# Substitutions in a nanobody directed at a DUF4298 domain-containing protein

The target is a DUF4298 domain-containing protein from Ignavibacteriota, possibly a single domain of it: MKDELSNEEWQKIRKIIFNLFDLTWEYAELSAKNSSENLPDSKPQRYDNEPFSNYNQRMLDWDKTKSETYSKSFSESKSKSFNMVKELEEYLQKLGMPDK

The starting binder is a 121-residue nanobody (VHH): EVQLVESGGGLVQAGGSLRLSCAASGRTFGTPAMGWFRQAPGKERTFVARITWLGLVIYYADSVKGRFTISRDNAKNTVYLQMNSLKPEDTAIYYCAALKAYLDGSITLYWGQGTQVTVSS

Predicted starting complex, target first:
């Protein structure tokens, strides 16, 4: 098998691997966006006669939760996808794919 | 490894529009996100907009949302920033950035040279 593949054919396979990596990144970002935009609590609105300091604290807490939800979801998806693509590339190099 | 060349900056009156371009060359595969940052005089560089490879995820800074549009043409390896309803506060050097991700888990940000945008009142 490897003796039959040209360097040009290996480079096409390498490009496919990087496109797959970019796609898995996109999926991770999309999943994280969806999670952070569908929080159980809605964005705070200021109540009548609410002190501005209380409203600001509720906004800060909500912003923090949104950011943390995004980061957690993205990190979980990215770690899984990276390992799978890395294992595929290492196996193909064992079969004869050039380093570059 | 990735070279970014920005164009489209200039002087424009408030309320006007400007379109920035950022052409990427070199090893452009493995760049899952690209975007724009800006730096006003005496300030730190701040985020403006970013877009993923297929454009399914787009983010804007609150200060530009609804006025600026980021887009990407992968056939030309180019990212655009359409800036409408420009304000003097938008005056800055605008930098294109590309996130280069490697399979060992490392990431690198590549930056363009910057293009000056000046909005007069």
């Amino acid at each position: 098998m490897k003796d039959e593949l040209s360097n040009e054919e290996w480079q096409k396979i390498r490009k496919i691997i990087f496109n797959l990596f970019d796609l898995t990144w996109e999926y991770a970002e999309l999943s994280a966006k969806n999670s952070s935009e569908n929080l159980p609590d809605s964005k705070p609105q200021r109540y009548d006669n609410e002190p501005f300091s209380n409203y600001n604290q509720r906004m800060l807490d909500w912003d923090k939760t949104k950011s943390e939800t995004y980061s957690k979801s993205f990190s979980e998806s990215k770690s899984k996808s990276f390992n799978m693509v890395k294992e595929l590339e290492e196996y193909l190099q064992k079969l004869g794919m050039p380093d570059k | 490894e990735v070279q970014l060349v920005e164009s489209g900056g200039g002087l424009v009156q408030a309320g006007g529009s400007l379109r920035l371009s950022c052409a990427a060359s070199g090893r452009t595969f493995g760049t899952p996100a690209m975007g724009w940052f800006r730096q006003a005089p005496g300030k730190e560089r701040t985020f403006v907009a970013r877009i993923t490879w297929l454009g399914l995820v787009i983010y804007y800074a609150d200060s530009v949302k609804g006025r600026f549009t980021i887009s990407r043409d992968n056939a030309k390896n180019t990212v655009y920033l359409q800036m409408n309803s420009l304000k003097p506060e938008d005056t800055a050097i605008y930098y294109c950035a590309a996130l280069k991700a490697y399979l060992d888990g490392s990431i690198t940000l590549y930056w363009g040279q910057g293009t000056q945008v000046t909005v007069s009142s």

The site is largely helical, with acidic target residues (Asp22, Glu26, Glu29) among aromatic ones (Phe18, Phe21, Trp25, Tyr70). Numbering is sequential along each chain and follows no antibody scheme. All structures are predicted, and the binding outcomes are computed from them rather than measured. Each variant is made from, and compared with, the current lead, initially the starting binder.

## 1. Trp53Ser

Trp53Ser within CDR2 of the binder is predicted to disfavor binding. Tryptophan lies against target Asn19, Asp22 and Leu23. Serine keeps Asp22 and a backbone hydrogen bond to Glu26, while binder Pro32 loses its packing. New hydrogen bonds elsewhere apparently cannot replace the lost surface.

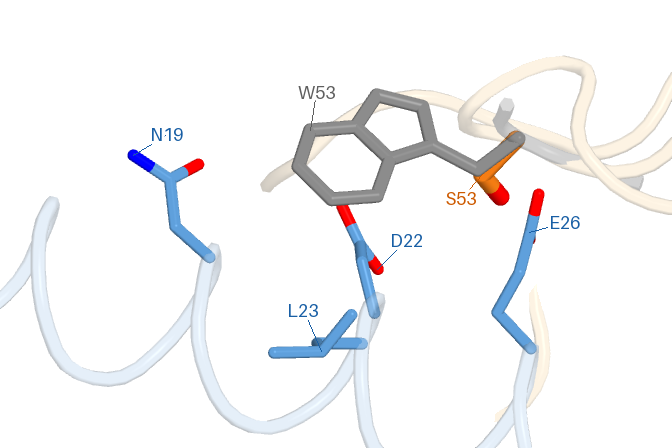
Trp53Ser near Asn19, Asp22, Leu23 and Glu26, with the old side chain gray, the new one orange and target residues blue. Dashes in these pictures mark polar contacts in a single prediction; the text follows the consensus of the predictions, so the two can differ.

## 2. Arg50Tyr

Under Arg50Tyr in CDR2, predicted affinity moves downward. Arginine forms a salt bridge with target Glu29 and a hydrogen bond to Tyr70. The variant cannot be placed reliably, so lost charge pairing is only a likely explanation.

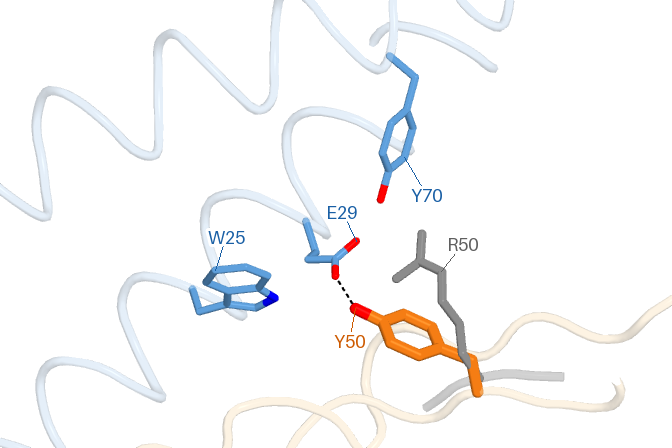
Arg50Tyr beside target Trp25, Glu29 and Tyr70.

## 3. Thr31Asp + Gly55Tyr

Modelled in the current lead, Thr31Asp + Gly55Tyr seems strongly unfavorable to binding. Thr31 in CDR1 grazes target Asp22, and the Gly55 backbone in CDR2 hydrogen-bonds to Glu26. No dependable complex emerges. Aspartate may repel Asp22, or tyrosine may distort the loop, but their effects cannot be separated.

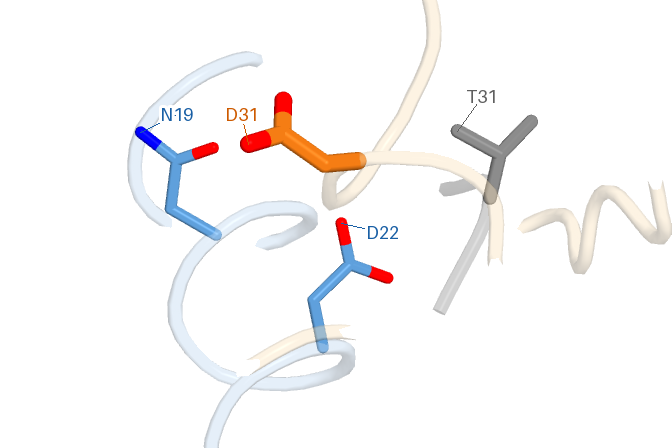
Thr31Asp, overlaid on the earlier design's pose, near target Asn19 and Asp22.

## 4. Gly30Val + Trp53Arg

Gly30Val + Trp53Arg, in CDR1 and CDR2, is computed to disfavor binding. Valine rests on target Asp22, replacing glycine's backbone hydrogen bond. Arginine gains a salt bridge to Asp22 but gives up tryptophan's packing, including Asn19 and Leu23. This echoes Trp53Ser, although valine may share responsibility.

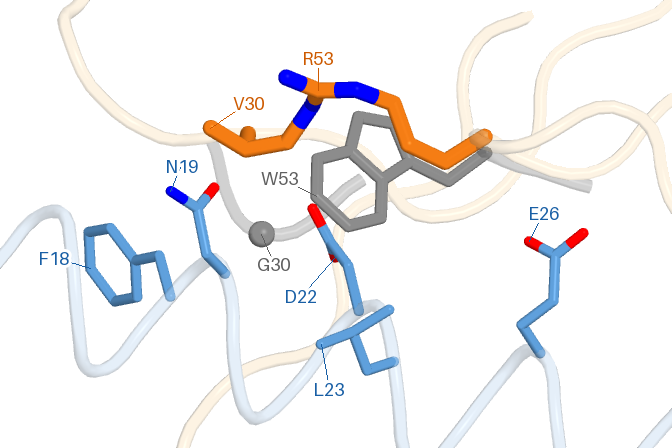
Gly30Val + Trp53Arg with target Phe18, Asn19, Asp22, Leu23 and Glu26.

## 5. Leu103Gly

Under Leu103Gly in CDR3, predicted affinity hardly moves, and the current lead stays. Leucine touches target Phe21, Val85 and Glu89, whereas glycine makes a backbone hydrogen bond to Lys86. Binder Ala101 also leaves Phe21. Either this packing contributes little or the new bond offsets its loss.

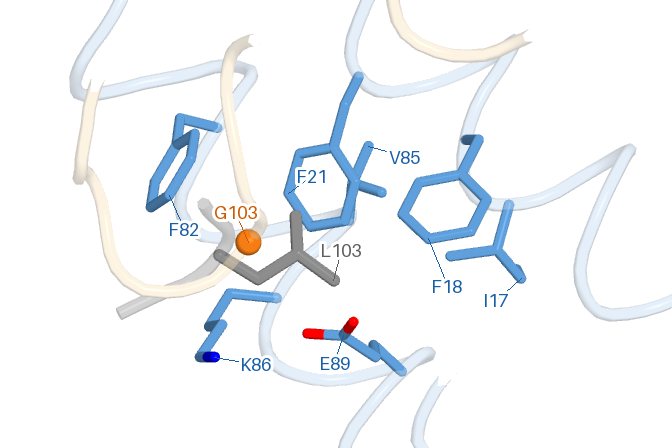
Leu103Gly among target Phe21, Val85, Lys86 and Glu89.

## 6. Phe29Ser + Leu103Tyr

Phe29Ser + Leu103Tyr seems inconsequential for predicted binding and is not retained. Serine in CDR1 still meets target Phe18, and tyrosine in CDR3 keeps Phe21 and Glu89, though not Val85. The surviving contacts may explain the tolerance.

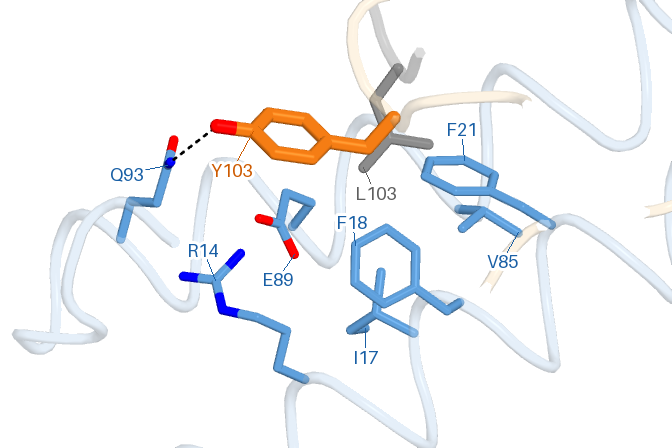
Leu103Tyr among target Phe18, Phe21, Val85 and Glu89.

## 7. Val57Ala

Val57Ala within CDR2 is expected to disfavor binding. Valine spans target Glu29 and Leu30, but alanine reaches only Glu29. Binder Tyr59 gains hydrogen bonds to Glu29 and Tyr70, yet the hydrophobic contact with Leu30 appears to matter more.

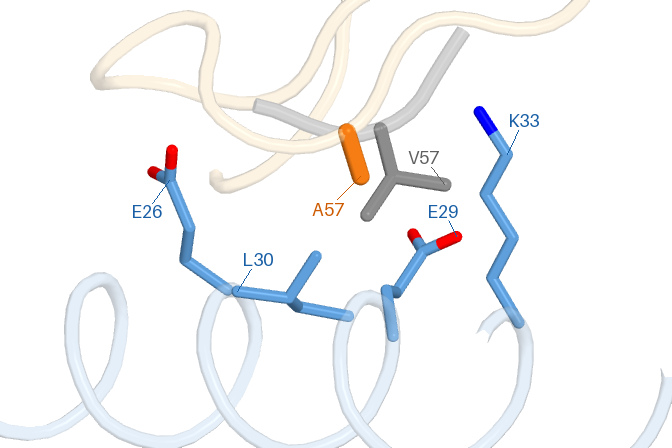
Val57Ala near target Glu26, Glu29, Leu30 and Lys33.

## 8. Leu56Gly + Leu99Arg

Under Leu56Gly + Leu99Arg, computed affinity falls sharply. Leu56 in CDR2 engages target Glu26 through packing and a backbone hydrogen bond, while Leu99 in CDR3 rests on Trp25. The variant's binding geometry is uncertain. A loosened CDR2 or a bulky charge beside Trp25 could be responsible.

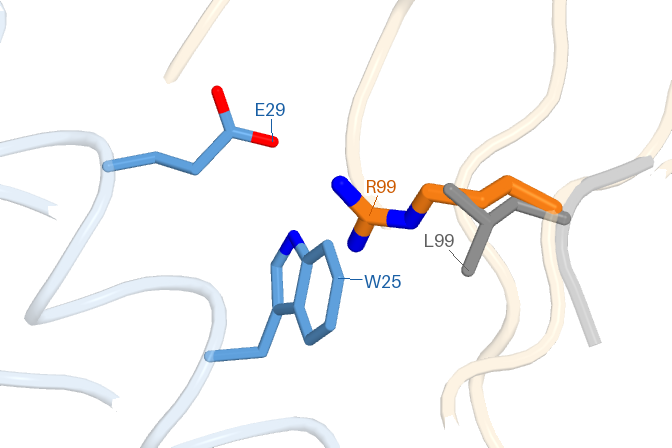
Leu99Arg, overlaid on the earlier design's pose, near target Trp25 and Glu29.

## 9. Arg50Ser

Arg50Ser, modelled in the current lead, seems highly unfavorable to binding. No trustworthy arrangement is found, but a short, neutral serine cannot reproduce the salt bridge to target Glu29 and probably falls short of Tyr70.

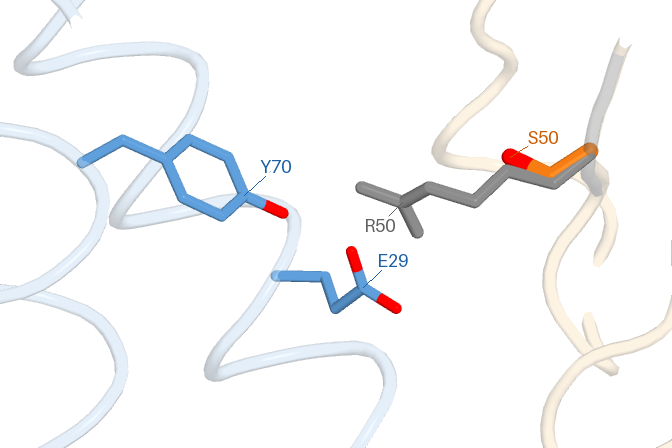
Arg50Ser, overlaid on the earlier design's pose, near target Glu29 and Tyr70.

## 10. Leu54Ile

Leu54Ile within CDR2 has an essentially neutral influence on predicted binding and is not adopted. Isoleucine preserves the contacts with target Leu23 and Glu26, including the backbone hydrogen bond, as befits a side chain of similar size and hydrophobicity.

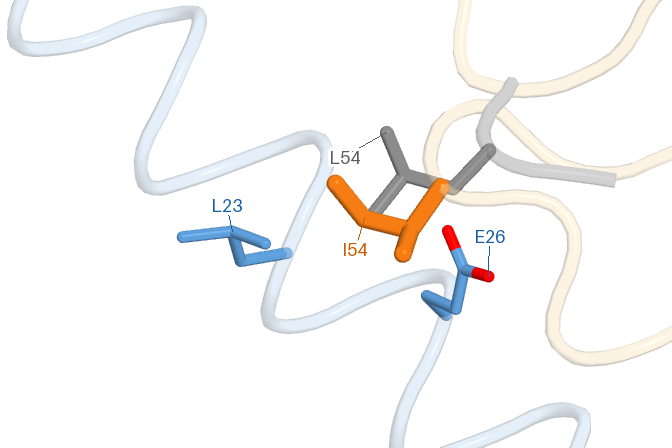
Leu54Ile beside target Leu23 and Glu26.

## 11. Thr52Tyr

Under Thr52Tyr in CDR2, expected affinity stays about level, leaving the current lead in place. Both residues lie against target Glu26 and Glu29, but tyrosine adds Trp25 and moves the hydrogen bond from Glu26 to Glu29. Binder Arg50 loses its salt bridge, and nearby backbone bonds rearrange. Gains and losses plausibly cancel.

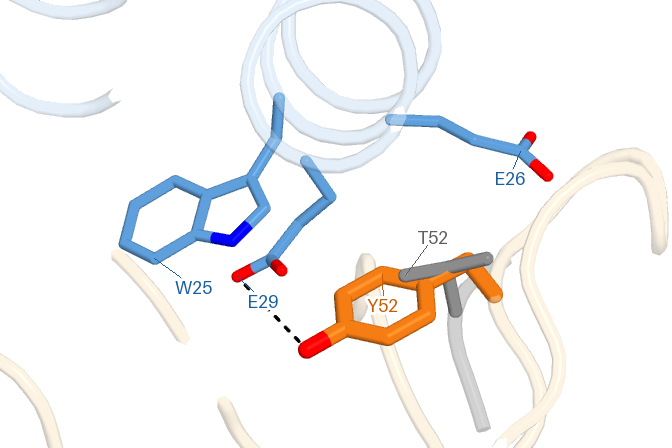
Thr52Tyr with target Trp25, Glu26 and Glu29.

## 12. Pro32Tyr

Pro32Tyr in CDR1 appears markedly unfavorable to predicted binding. Proline fits against target Asp22 and Trp25, whereas the variant has no reliable placement. Tyrosine may be too large here, or the loop may need proline's rigidity.

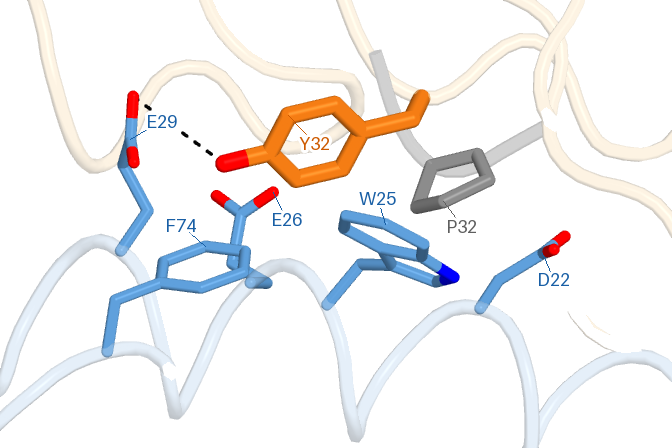
Pro32Tyr among target Asp22, Trp25, Glu26 and Glu29.

## 13. Arg50Val

Arg50Val within CDR2 is predicted to disfavor binding strongly. The complex is again poorly defined. Aromatic, polar and aliphatic replacements all fare worse, suggesting that arginine's charge and reach toward target Glu29 and Tyr70 both matter.

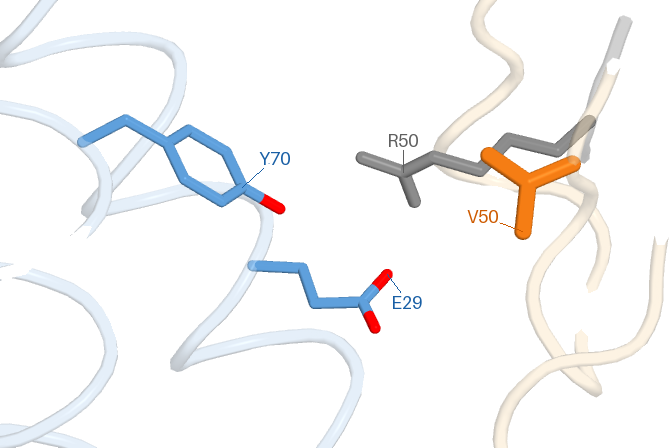
Arg50Val beside target Glu29 and Tyr70.

## 14. Ala33Val

Under Ala33Val in CDR1, predicted affinity moves upward, and this variant becomes the current lead. Alanine only brushes target Glu29, while valine reaches Trp25. Its added methyl groups probably bury more of the indole ring.

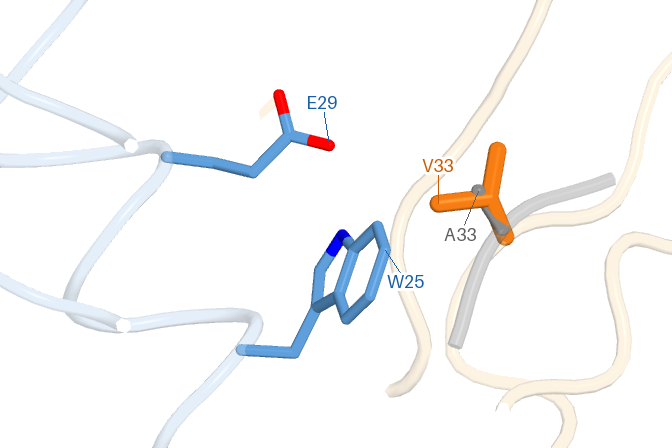
Ala33Val beside target Trp25 and Glu29.

## 15. Thr31Ile + Ala101Gln

Modelled in the current lead, Thr31Ile + Ala101Gln seems favorable to binding, and both substitutions are carried forward. Position 31 remains at the fringe of target Asp22. In CDR3, where alanine meets Phe21 and Trp25, glutamine hydrogen-bonds to Lys78 and the Phe21 backbone and touches Phe82. Binder Leu103 shifts from Phe82 to Phe18. Glutamine's longer polar side chain offers a plausible explanation, but neither substitution is tested alone.

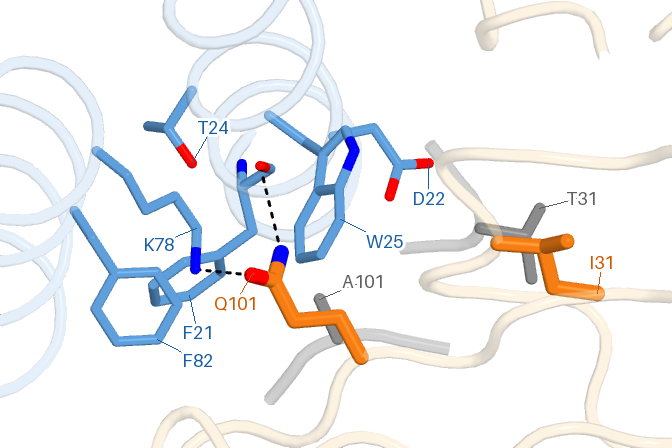
Thr31Ile + Ala101Gln with target Phe21, Asp22, Trp25, Lys78 and Phe82.

## 16. Phe29Leu

Phe29Leu within CDR1 is computed to favor binding and joins the current lead. Leucine keeps target Phe18 and adds Lys15, perhaps because it fits there more easily than a rigid ring. The gain comes despite binder Gln101 losing its Phe21 hydrogen bond and Phe82 contact.

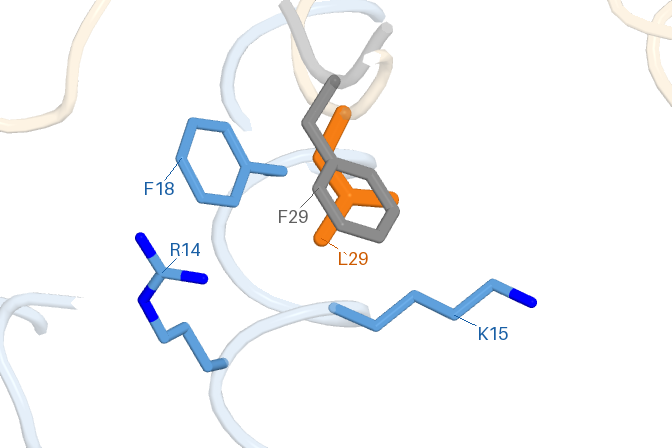
Phe29Leu near target Arg14, Lys15 and Phe18.

## 17. Leu99Gly

Under Leu99Gly in CDR3, modelled affinity declines. Leucine covers target Trp25, whereas glycine makes no lasting contact. Binder Gln101 also leaves Trp25, although it regains its bond to the Phe21 backbone. Uncovering the indole is the likely cost.

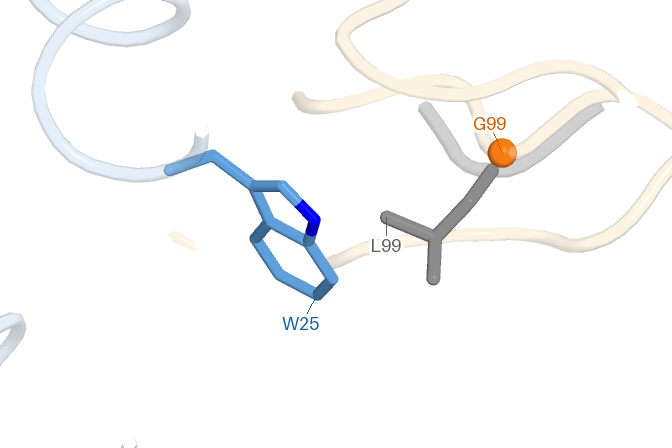
Leu99Gly beside target Trp25.

## 18. Gly30Lys + Val57Lys

Gly30Lys + Val57Lys seems severely unfavorable to predicted binding. Gly30 in CDR1 scarcely reaches target Phe18 and Asp22, while Val57 in CDR2 sits against Glu29 and Leu30. The variant cannot be positioned with confidence. Nearby acids might seem to invite lysine, but crowding or lost hydrophobic packing may outweigh any attraction.

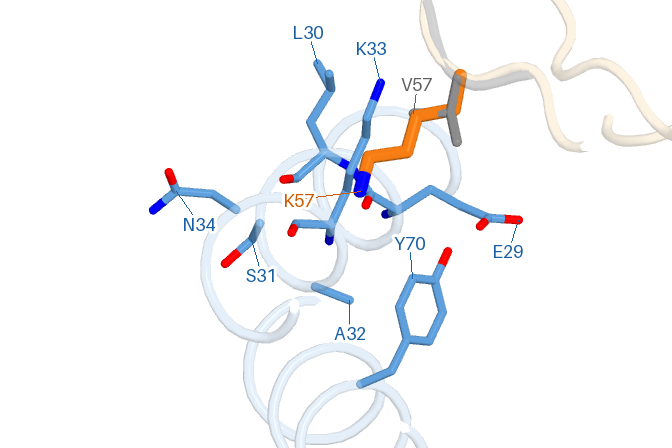
Val57Lys, overlaid on the earlier design's pose, near target Glu29, Leu30 and Lys33.

## The final design and the target's preferences

The best design, variant 16, carries Phe29Leu + Thr31Ile + Ala33Val + Ala101Gln: EVQLVESGGGLVQAGGSLRLSCAASGRTLGIPVMGWFRQAPGKERTFVARITWLGLVIYYADSVKGRFTISRDNAKNTVYLQMNSLKPEDTAIYYCAALKQYLDGSITLYWGQGTQVTVSS

Its predicted binding is far better than that of the starting binder, although confidence in the modelled interface is moderate.

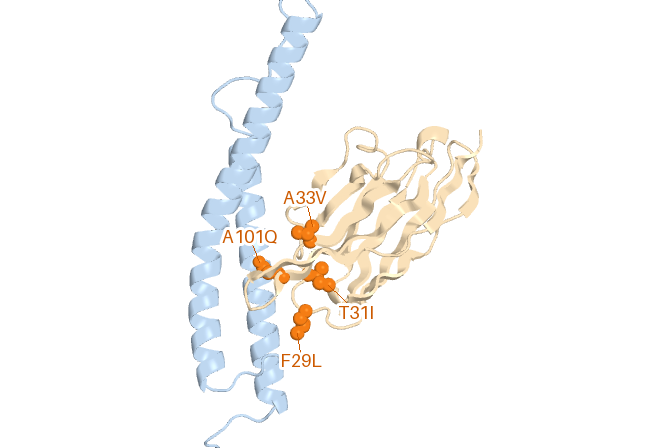
The final complex, with the target pale blue, the binder pale orange and side chains that differ from the start as orange spheres.

The predictions favor a binder whose CDR2 holds the acidic helical face, with Arg50 paired to target Glu29 and the backbone of residues 53 to 56 hydrogen-bonded to Glu26. Around these polar contacts, they prefer bulky Trp53 over target Asn19, Asp22 and Leu23, and hydrophobic Val57 against Leu30.

They also favor surrounding target Trp25 with the binder's nonpolar Pro32, Val33 and Leu99, and placing Leu29 against target Lys15 and Phe18. Binder Gln101, which reaches Lys78, is supported only together with Ile31. Positions 52, 54 and 103 tolerate the replacements tried.

The predictions argue against neutral residues at binder position 50, smaller side chains at 53, 57 or 99, and a large aromatic at 32. Every variant that introduces a charged residue also fares worse, although each carries a second substitution, so the acidic surface alone is a weak reason to add positive charge.